Nanobody recognition of a polymorphic toxin immunity protein

The target was immunity protein 10 of a polymorphic toxin system from Pseudomonadota, possibly a single domain of it: MMTYDLYGVECLNLVSAKAQIEALAGILFEERDSTYHGGVYYLYGDNSSEHFVLKNNIDPYDGEPVEQEFSDYPVLLYVNATGRSLELMEILKRKAGFSLLRHEVF

The starting binder was a 122-residue nanobody (VHH): QVQLVESGGGSVQPGGSLRLSCVVSGYTFGIDRYGWFRQVPGKGLEWVSGIYRYTGNTYYADSVKGRFTISQDNAKNTVYLQMNSLKPEDTAMYYCAARAFDFGEGGYIWYWGKGTQVTVSS

Folding the sequences together gives this model.
């Protein structure tokens, strides 16, 4: 059972959010720069397993939100293909000011 | 997985009009918005106009507001750009694009047409 969670981040810019997640979840992000993902973003893992994508909520092509429905959140964290969704929810929601916006189980 | 084919480009004198069309095929249910973009050789890609597929809301670059109108016909999977009061600086290759969610990438990606040339000169 694999879970795909989307978190909105408030009161933190992209670099600050990166540092908080690294400390809380015990991971290390790699910085990437891709027009595909809207310029600079942070990646942990890869598409074959659990992977986190941390990026600004601005589409670089048209300047509109990446997640239109959640336009009030300047930074987005995608927690993809995870088996530890509940653990991460407790950590992120309680200590880092992250809001769970979407929760999908596959 | 999404293909886009533009048409309607050509040459026109300043003050003239053209209507671009873009036929979209493939997996269209995942598309949430369309856009028109343009590129002058030696310059970067410039966003021109966009439309949200489900609401029909439109938005425009300042340089084209009042002159260009984007529209869609979802029954025909077609996007249009009506370009009026054309100026020499509107000369560019025009691209139709669609944005769709990709589960493999875990995010939205843009699919691009091959473009249609618009030339405005006297």
């Amino acid at each position: 059972m694999m879970t795909y969670d989307l978190y909105g981040v408030e009161c933190l810019n992209l670099v600050s959010a990166k540092a908080q997640i690294e400390a809380l979840a015990g991971i290390l992000f790699e910085e990437r720069d891709s027009t595909y993902h809207g310029g600079v973003y942070y990646l942990y893992g890869d598409n074959s397993s659990e992977h986190f994508v941390l990026k600004n909520n601005i589409d670089p092509y048209d300047g509109e939100p990446v997640e239109q429905e959640f336009s009030d959140y300047p930074v987005l964290l995608y927690v993809n293909a995870t088996g530890r969704s509940l653990e991460l929810m407790e950590i992120l929601k309680r200590k880092a000011g992250f809001s769970l916006l979407r929760h999908e189980v596959f | 997985q999404v293909q886009l084919v533009e048409s309607g480009g050509g040459s026109v004198q300043p003050g003239g009009s053209l209507r671009l069309s873009c036929v979209v095929s493939g997996y269209t249910f995942g598309i949430d918005r369309y856009g028109w973009f343009r590129q002058v050789p030696g310059k970067g890609l410039e966003w021109v106009s966009g439309i949200y597929r489900y609401t029909g809301n439109t938005y425009y670059a300042d340089s084209v507001k009042g002159r260009f109108t984007i529209s869609q016909d979802n029954a025909k999977n077609t996007v249009y750009l009506q370009m009026n009061s054309l100026k020499p600086e509107d000369t560019a290759m025009y691209y139709c694009a669609a944005r769709a969610f990709d589960f493999g990438e875990g995010g939205y990606i843009w699919y691009w047409g091959k473009g249609t040339q618009v030339t405005v000169s006297s």

Residues are numbered sequentially along each chain, without an antibody numbering scheme. All structures and outcomes here were computed by structure prediction, and none has been tested experimentally.

The site combined the face of a β-sheet with an acidic loop running from Asp59 to Gln68 of the target. In the starting model, the loop's Tyr61 lay against binder framework residues Phe37, Leu45 and Trp112, while its carboxylates met side chains from all three complementarity-determining regions (CDRs). The binder's CDR3 also reached target Tyr36, Asn47 and Phe106. Each design was made from the best one so far, called the reference, and compared with it.

1. Glu105Ser, in CDR3, left the modelled interaction about as strong as before. The glutamate had rested against target Tyr36, whereas the shorter serine found no steady partner. Binder Gly104 also lost its backbone hydrogen bond to target Asn47, and binder Tyr52 gained packing against target Glu64. The lost contacts appeared to be minor or easily offset, and the starting nanobody remained the reference.

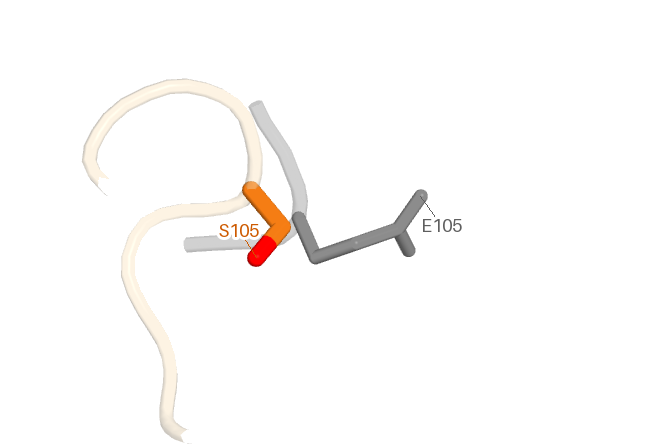
Glu105Ser, with no target residue near enough to draw; in the close-ups the old side chain is gray, the new one orange and target residues blue. Each close-up shows one of several predicted models, with close polar atoms joined by dashes; the text goes by what most predictions agree on, which may be fewer bonds.

2. Arg33Gly, in CDR1, was predicted to impair binding severely. The arginine had formed salt bridges with target Asp59 and Asp62 and a hydrogen bond to the backbone of target Pro65. With glycine, the nanobody could not be placed reliably. A guanidinium group offers both positive charge and several hydrogen-bond donors, so its removal probably cost the binder an anchor on the acidic loop. The change was discarded.

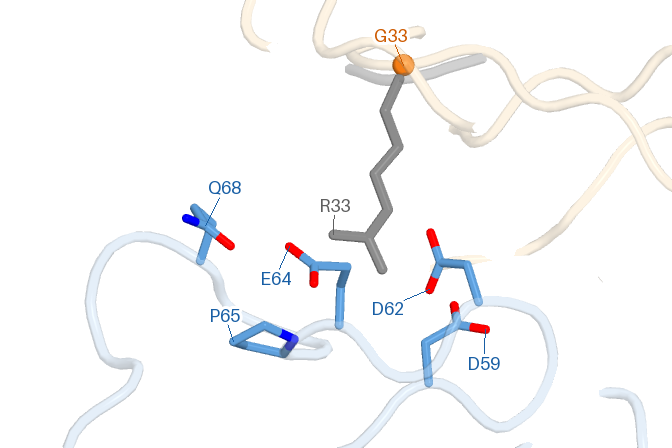
Arg33Gly laid onto the reference pose, with target Asp59, Asp62, Glu64, Pro65 and Gln68.

3. Thr55Ser, in CDR2, performed on a par with the reference in silico. Neither side chain made lasting contact with the target, which probably explains why removing a methyl group mattered little. Hydrogen bonds from binder Tyr52 to target Gln68 and from binder Gly104 to target Asn47 disappeared without evident cost. Threonine was retained.

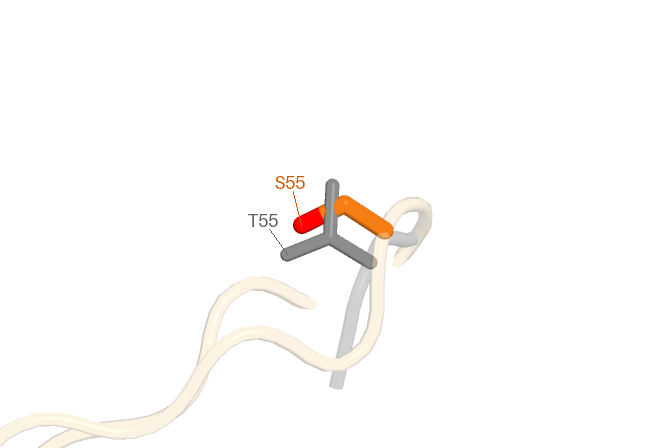
Thr55Ser, with no target residue close enough to be shown.

4. With Arg99Ile, in CDR3, the modelled interaction became much weaker. The arginine had paired with target Asp59 and donated a hydrogen bond to the backbone of target Val66, but the isoleucine design yielded no dependable complex. A branched, wholly nonpolar side chain may fit poorly beside a carboxylate and an exposed stretch of backbone. The reference stood.

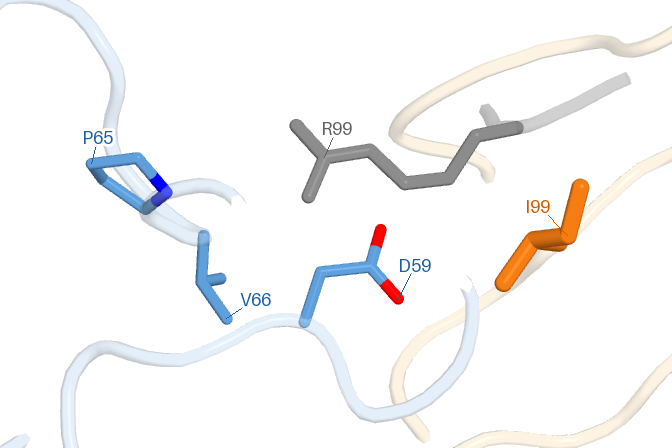
Arg99Ile beside target Asp59, Pro65 and Val66.

5. Tyr59Thr/Ile109Phe, in CDR2 and CDR3 respectively, underperformed in silico. Binder Tyr59 had hydrogen-bonded to target Asp62 and laid its ring against Asp62 and Glu64, while threonine only grazed Glu64. At binder position 109, phenylalanine packed against target Tyr36 as isoleucine had. The loss of the tyrosine's reach was the more visible explanation, although the two changes were not tested separately. Neither was kept.

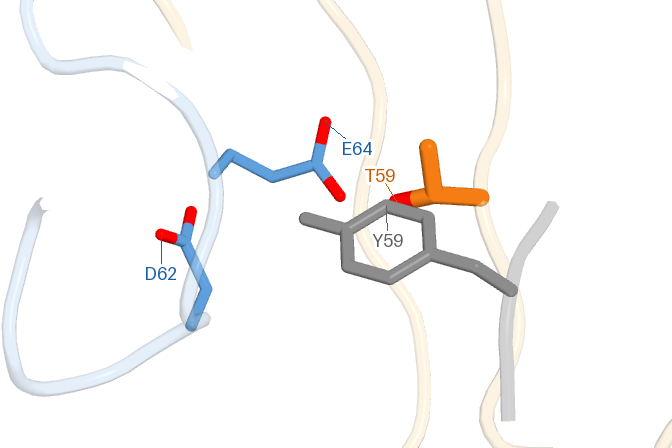
Tyr59Thr with target Asp62 and Glu64.

6. Arg99His, in CDR3, was predicted to improve binding. The arginine's salt bridge to target Asp59 and its hydrogen bond to the Val66 backbone gave way to packing of the histidine against Val66. That salt bridge was therefore dispensable in the model. Given the result with isoleucine, a plausible reading is that this position suits a flat, polar group, and that the compact imidazole fitted better than the long arginine. This design became the reference.

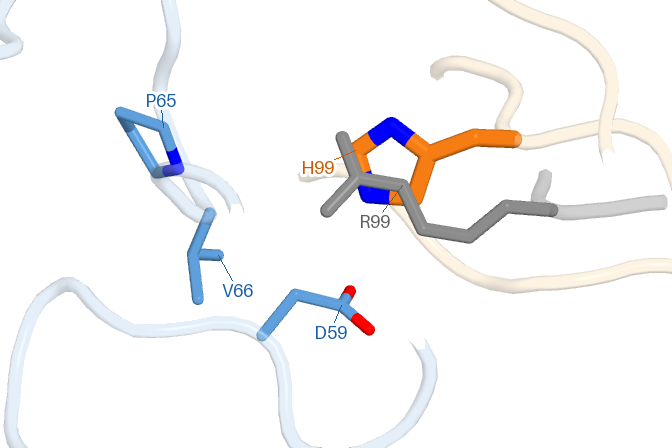
Arg99His beside target Asp59, Pro65 and Val66.

7. Gly106Glu, in CDR3, weakened the modelled interaction. In the new reference, the glycine backbone had hydrogen-bonded to target Arg102; the glutamate bonded to target His51 instead. Binder Tyr108 gained packing against target Val66, and binder Tyr52 lost its hydrogen bond to target Gln68. Glycine can adopt backbone angles that are costly for other residues, so the new side chain may have disturbed the way CDR3 met the sheet. Glycine stayed.

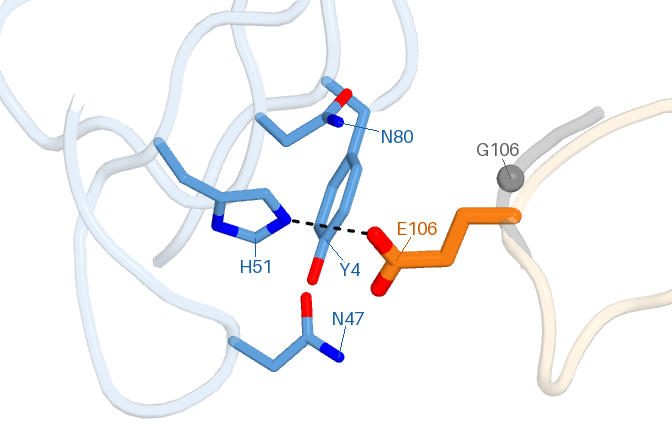
Gly106Glu with target Tyr4, Asn47, His51 and Asn80.

8. Tyr59Asn/Trp110Val, in CDR2 and CDR3, fell far below the reference in silico. Binder Trp110 had hydrogen-bonded to target Asp59 and packed against Asp59, Tyr61 and Asp62, while binder Tyr59 had engaged target Asp62 and Glu64. Without both rings, no convincing arrangement of the complex emerged. Valine has neither the breadth nor the hydrogen-bond donor of an indole, and asparagine is much shorter than tyrosine. Either loss could have contributed, and the pair was rejected.

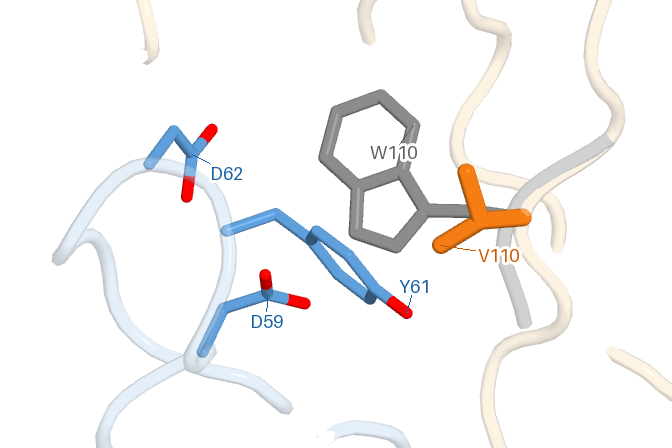
Trp110Val laid onto the reference pose, with target Asp59, Tyr61 and Asp62.

9. Tyr108Pro, in CDR3, outperformed the reference in silico. The tyrosine had leaned on target Glu67, whereas proline packed against target Val66 and Tyr78. Its neighbours also gained contacts on the sheet: binder Phe101 with target Tyr78, binder Phe103 with target Tyr4, and the backbone of binder Gly106 with target Asn80 through a hydrogen bond. Proline restricts the backbone, and the spread of these gains suggested that it favored a CDR3 shape better matched to the sheet. It was carried forward with His99.

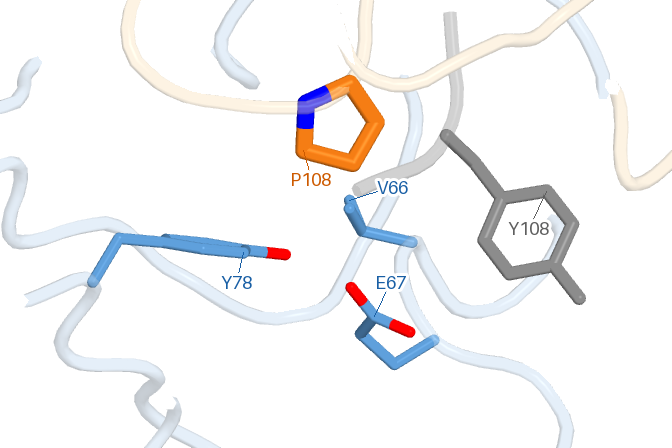
Tyr108Pro with target Val66, Glu67 and Tyr78.

10. Gly107Met, in CDR3, made the modelled interaction much weaker. The glycine had made only glancing contact with target Tyr78. Methionine reached target His37, Tyr41 and Val53, while binder Glu105 lost a hydrogen bond to His37. These contacts did not explain so large a decline, since a flexible nonpolar side chain would ordinarily suit such partners. The reference was unchanged.

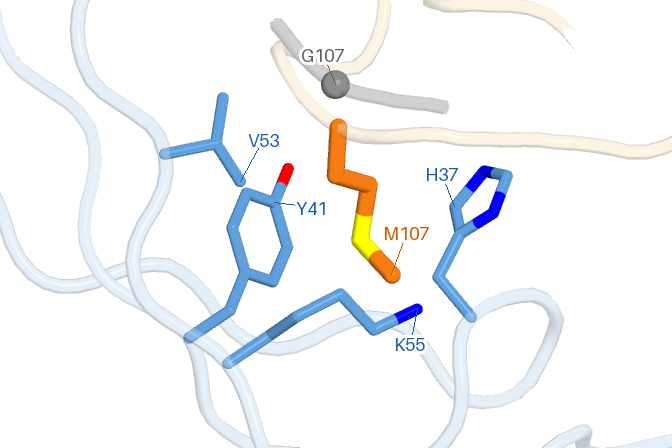
Gly107Met with target His37, Tyr41, Val53 and Lys55.

11. For Phe101Trp, in CDR3, the prediction was a large loss of binding. The phenylalanine had packed against target Tyr4 and Tyr78, and the tryptophan design had no reliable binding geometry. The larger ring may have been hard to accommodate in CDR3 as it then stood, but there were no new contacts from which to judge. The change was not adopted.

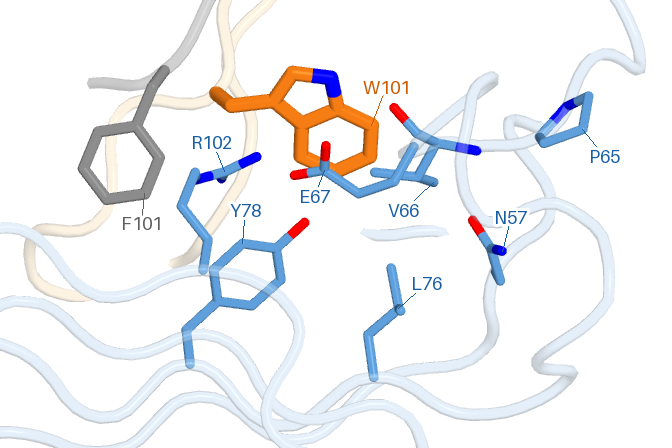
Phe101Trp laid onto the reference pose, with target residues including Val66, Glu67, Tyr78 and Arg102.

12. Asp32Ser, in CDR1, had no appreciable effect on predicted binding. The aspartate had just brushed target Val66, and serine made no persistent contact. Removing a negative charge might have been expected to help against an acidic loop, but this position seemed too peripheral for that to matter. The reference kept its aspartate.

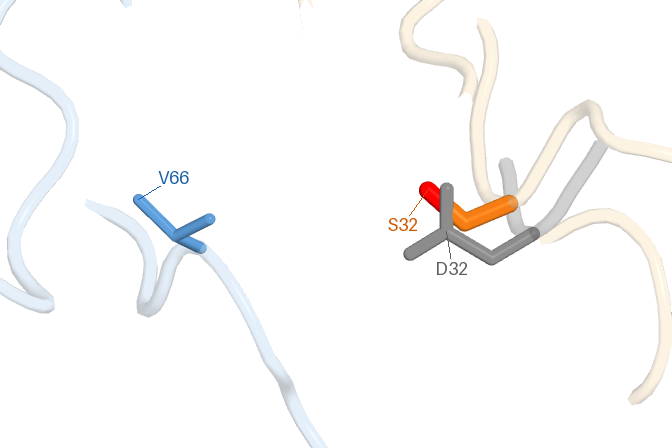
Asp32Ser near target Val66.

13. Tyr59Arg/Ile109Leu, in CDR2 and CDR3, was predicted to impair binding. The arginine packed against target Glu64 and formed a salt bridge with it, but gave up the tyrosine's hydrogen bond and packing at target Asp62. Binder Ile109 had by now contacted both Tyr36 and His37 of the target, and leucine kept only Tyr36. Binder Glu105 also lost its hydrogen bond to His37. The new charge pair apparently did not compensate, though the cost could not be assigned to either change. Both were dropped.

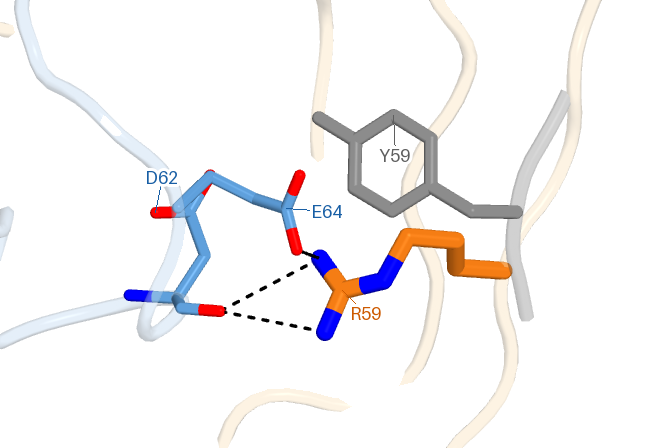
Tyr59Arg with target Asp62 and Glu64.

14. With Phe101Trp/Gly107Met, both in CDR3, the modelled interaction grew stronger. Tryptophan preserved the phenylalanine's packing against target Tyr4 and Tyr78. Methionine, replacing a glycine that scarcely reached Tyr78, lay against target His37, Tyr41, Val53 and Tyr78. Each change alone had been strongly unfavorable against this same reference, so the gain belonged to the combination. Methionine had not reached Tyr78 when introduced alone, which suggested that the two side chains helped seat each other around that ring. This design became the reference.

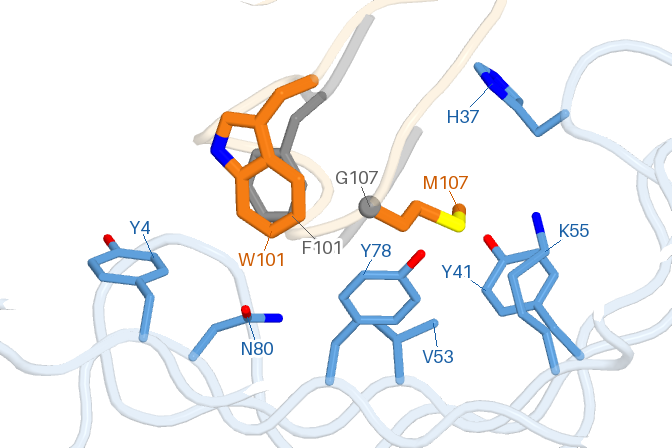
Phe101Trp/Gly107Met with target residues including Tyr4, His37, Tyr41, Val53 and Tyr78.

15. Trp101Phe/Met107Asn, both in CDR3, underperformed by a wide margin in silico. The restored phenylalanine kept no steady hold on target Tyr4 or Tyr78, and asparagine retained only Tyr78 among the methionine's partners. A short polar amide is probably a poor match for this largely aromatic and aliphatic patch. Phenylalanine had packed well when binder residue 107 was glycine, again suggesting that the two positions were coupled. Trp101 and Met107 remained.

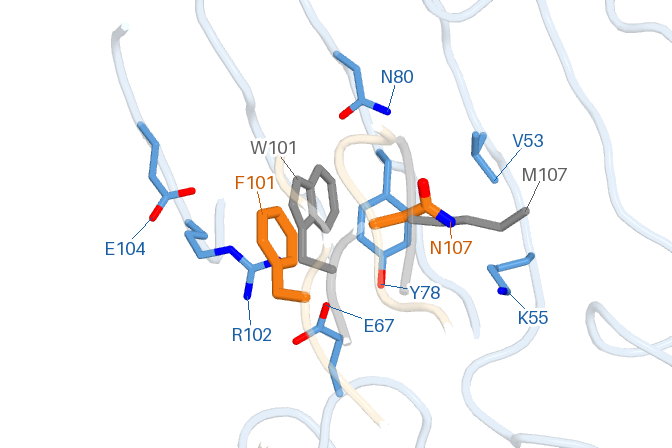
Trp101Phe/Met107Asn with target residues including Val53, Lys55, Tyr78 and Asn80.

16. Arg33Val/Phe103Asn, in CDR1 and CDR3, sharply weakened the modelled interaction. In the reference, binder Arg33 held target Asp62 by a salt bridge and the Pro65 backbone by a hydrogen bond, while binder Phe103 packed against target Tyr4 and Phe106. Once both were replaced, the position of the nanobody became uncertain. Design 2 suggested that losing the arginine could have been enough, so the role of Phe103 remained unresolved. Neither change was taken forward.

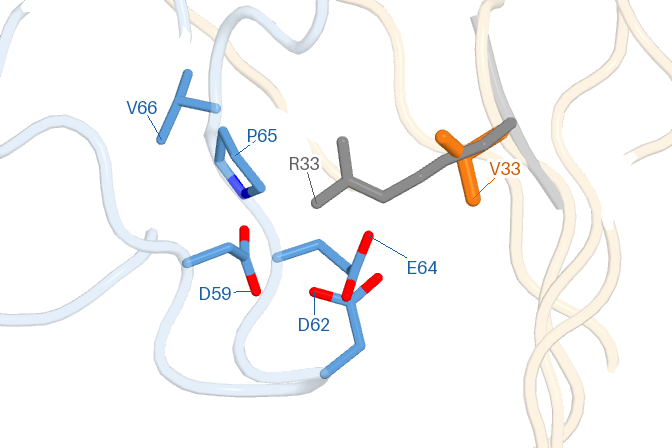
Arg33Val laid onto the reference pose, with target Asp59, Asp62, Glu64, Pro65 and Val66.

17. Phe103Trp, in CDR3, neither outperformed nor underperformed the reference in silico. Both rings packed against target Tyr4 and Phe106. The site appeared to have room for an indole but offered it no additional partner, and phenylalanine was kept.

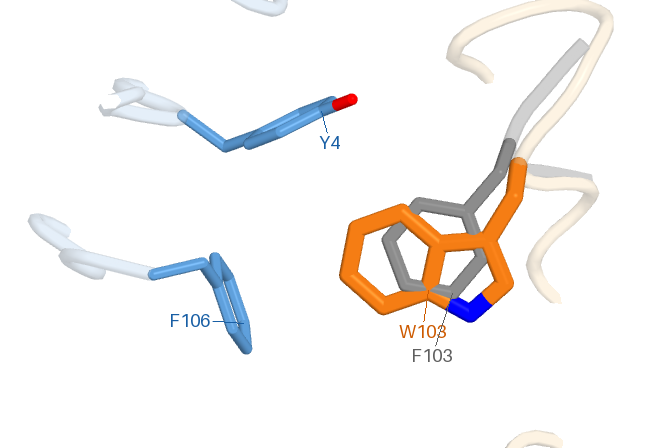
Phe103Trp with target Tyr4 and Phe106.

Design 14 was the best overall, carrying Arg99His/Phe101Trp/Gly107Met/Tyr108Pro, all in CDR3. Its interface was modelled with confidence, and it far outperformed the starting nanobody in silico.

Its sequence was: QVQLVESGGGSVQPGGSLRLSCVVSGYTFGIDRYGWFRQVPGKGLEWVSGIYRYTGNTYYADSVKGRFTISQDNAKNTVYLQMNSLKPEDTAMYYCAAHAWDFGEGMPIWYWGKGTQVTVSS

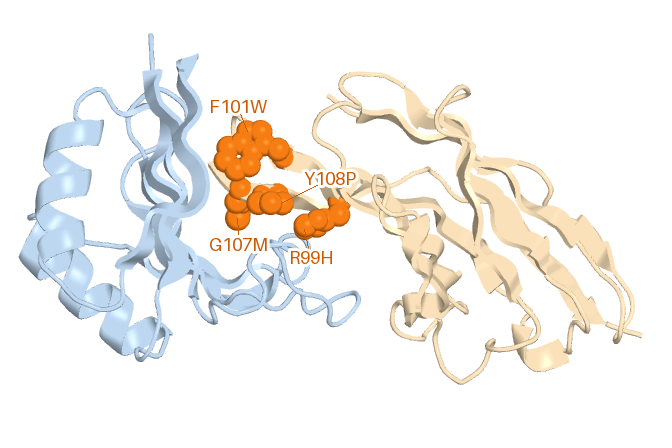
The final complex, with the target in pale blue, the binder in pale orange and the side chains that differ from the start as orange spheres.

On the target's acidic loop, the predictions favored side chains that combine reach with hydrogen bonding. These were binder Arg33 at Asp62 and Pro65, binder Tyr59 at Asp62 and Glu64, and binder Trp110 across Asp59, Tyr61 and Asp62, although the last two were changed only alongside other residues. Histidine was the preferred residue at binder position 99, against target Val66. The framework packing around target Tyr61 was present at both start and finish but was never varied.

On the sheet, the predictions favored close nonpolar packing around target Tyr78, supplied by binder Pro108 and by Trp101 and Met107 as a pair. They also favored glycine at binder position 106, whose backbone bonded to target Asn80, and accepted either phenylalanine or tryptophan at position 103. Serine at binder position 32, 55 or 105 made little difference. The changes to avoid, according to the models, were removing Arg33, trimming the aromatic residues on the acidic loop, placing isoleucine at 99, glutamate at 106 or asparagine at 107, and introducing either Trp101 or Met107 without the other.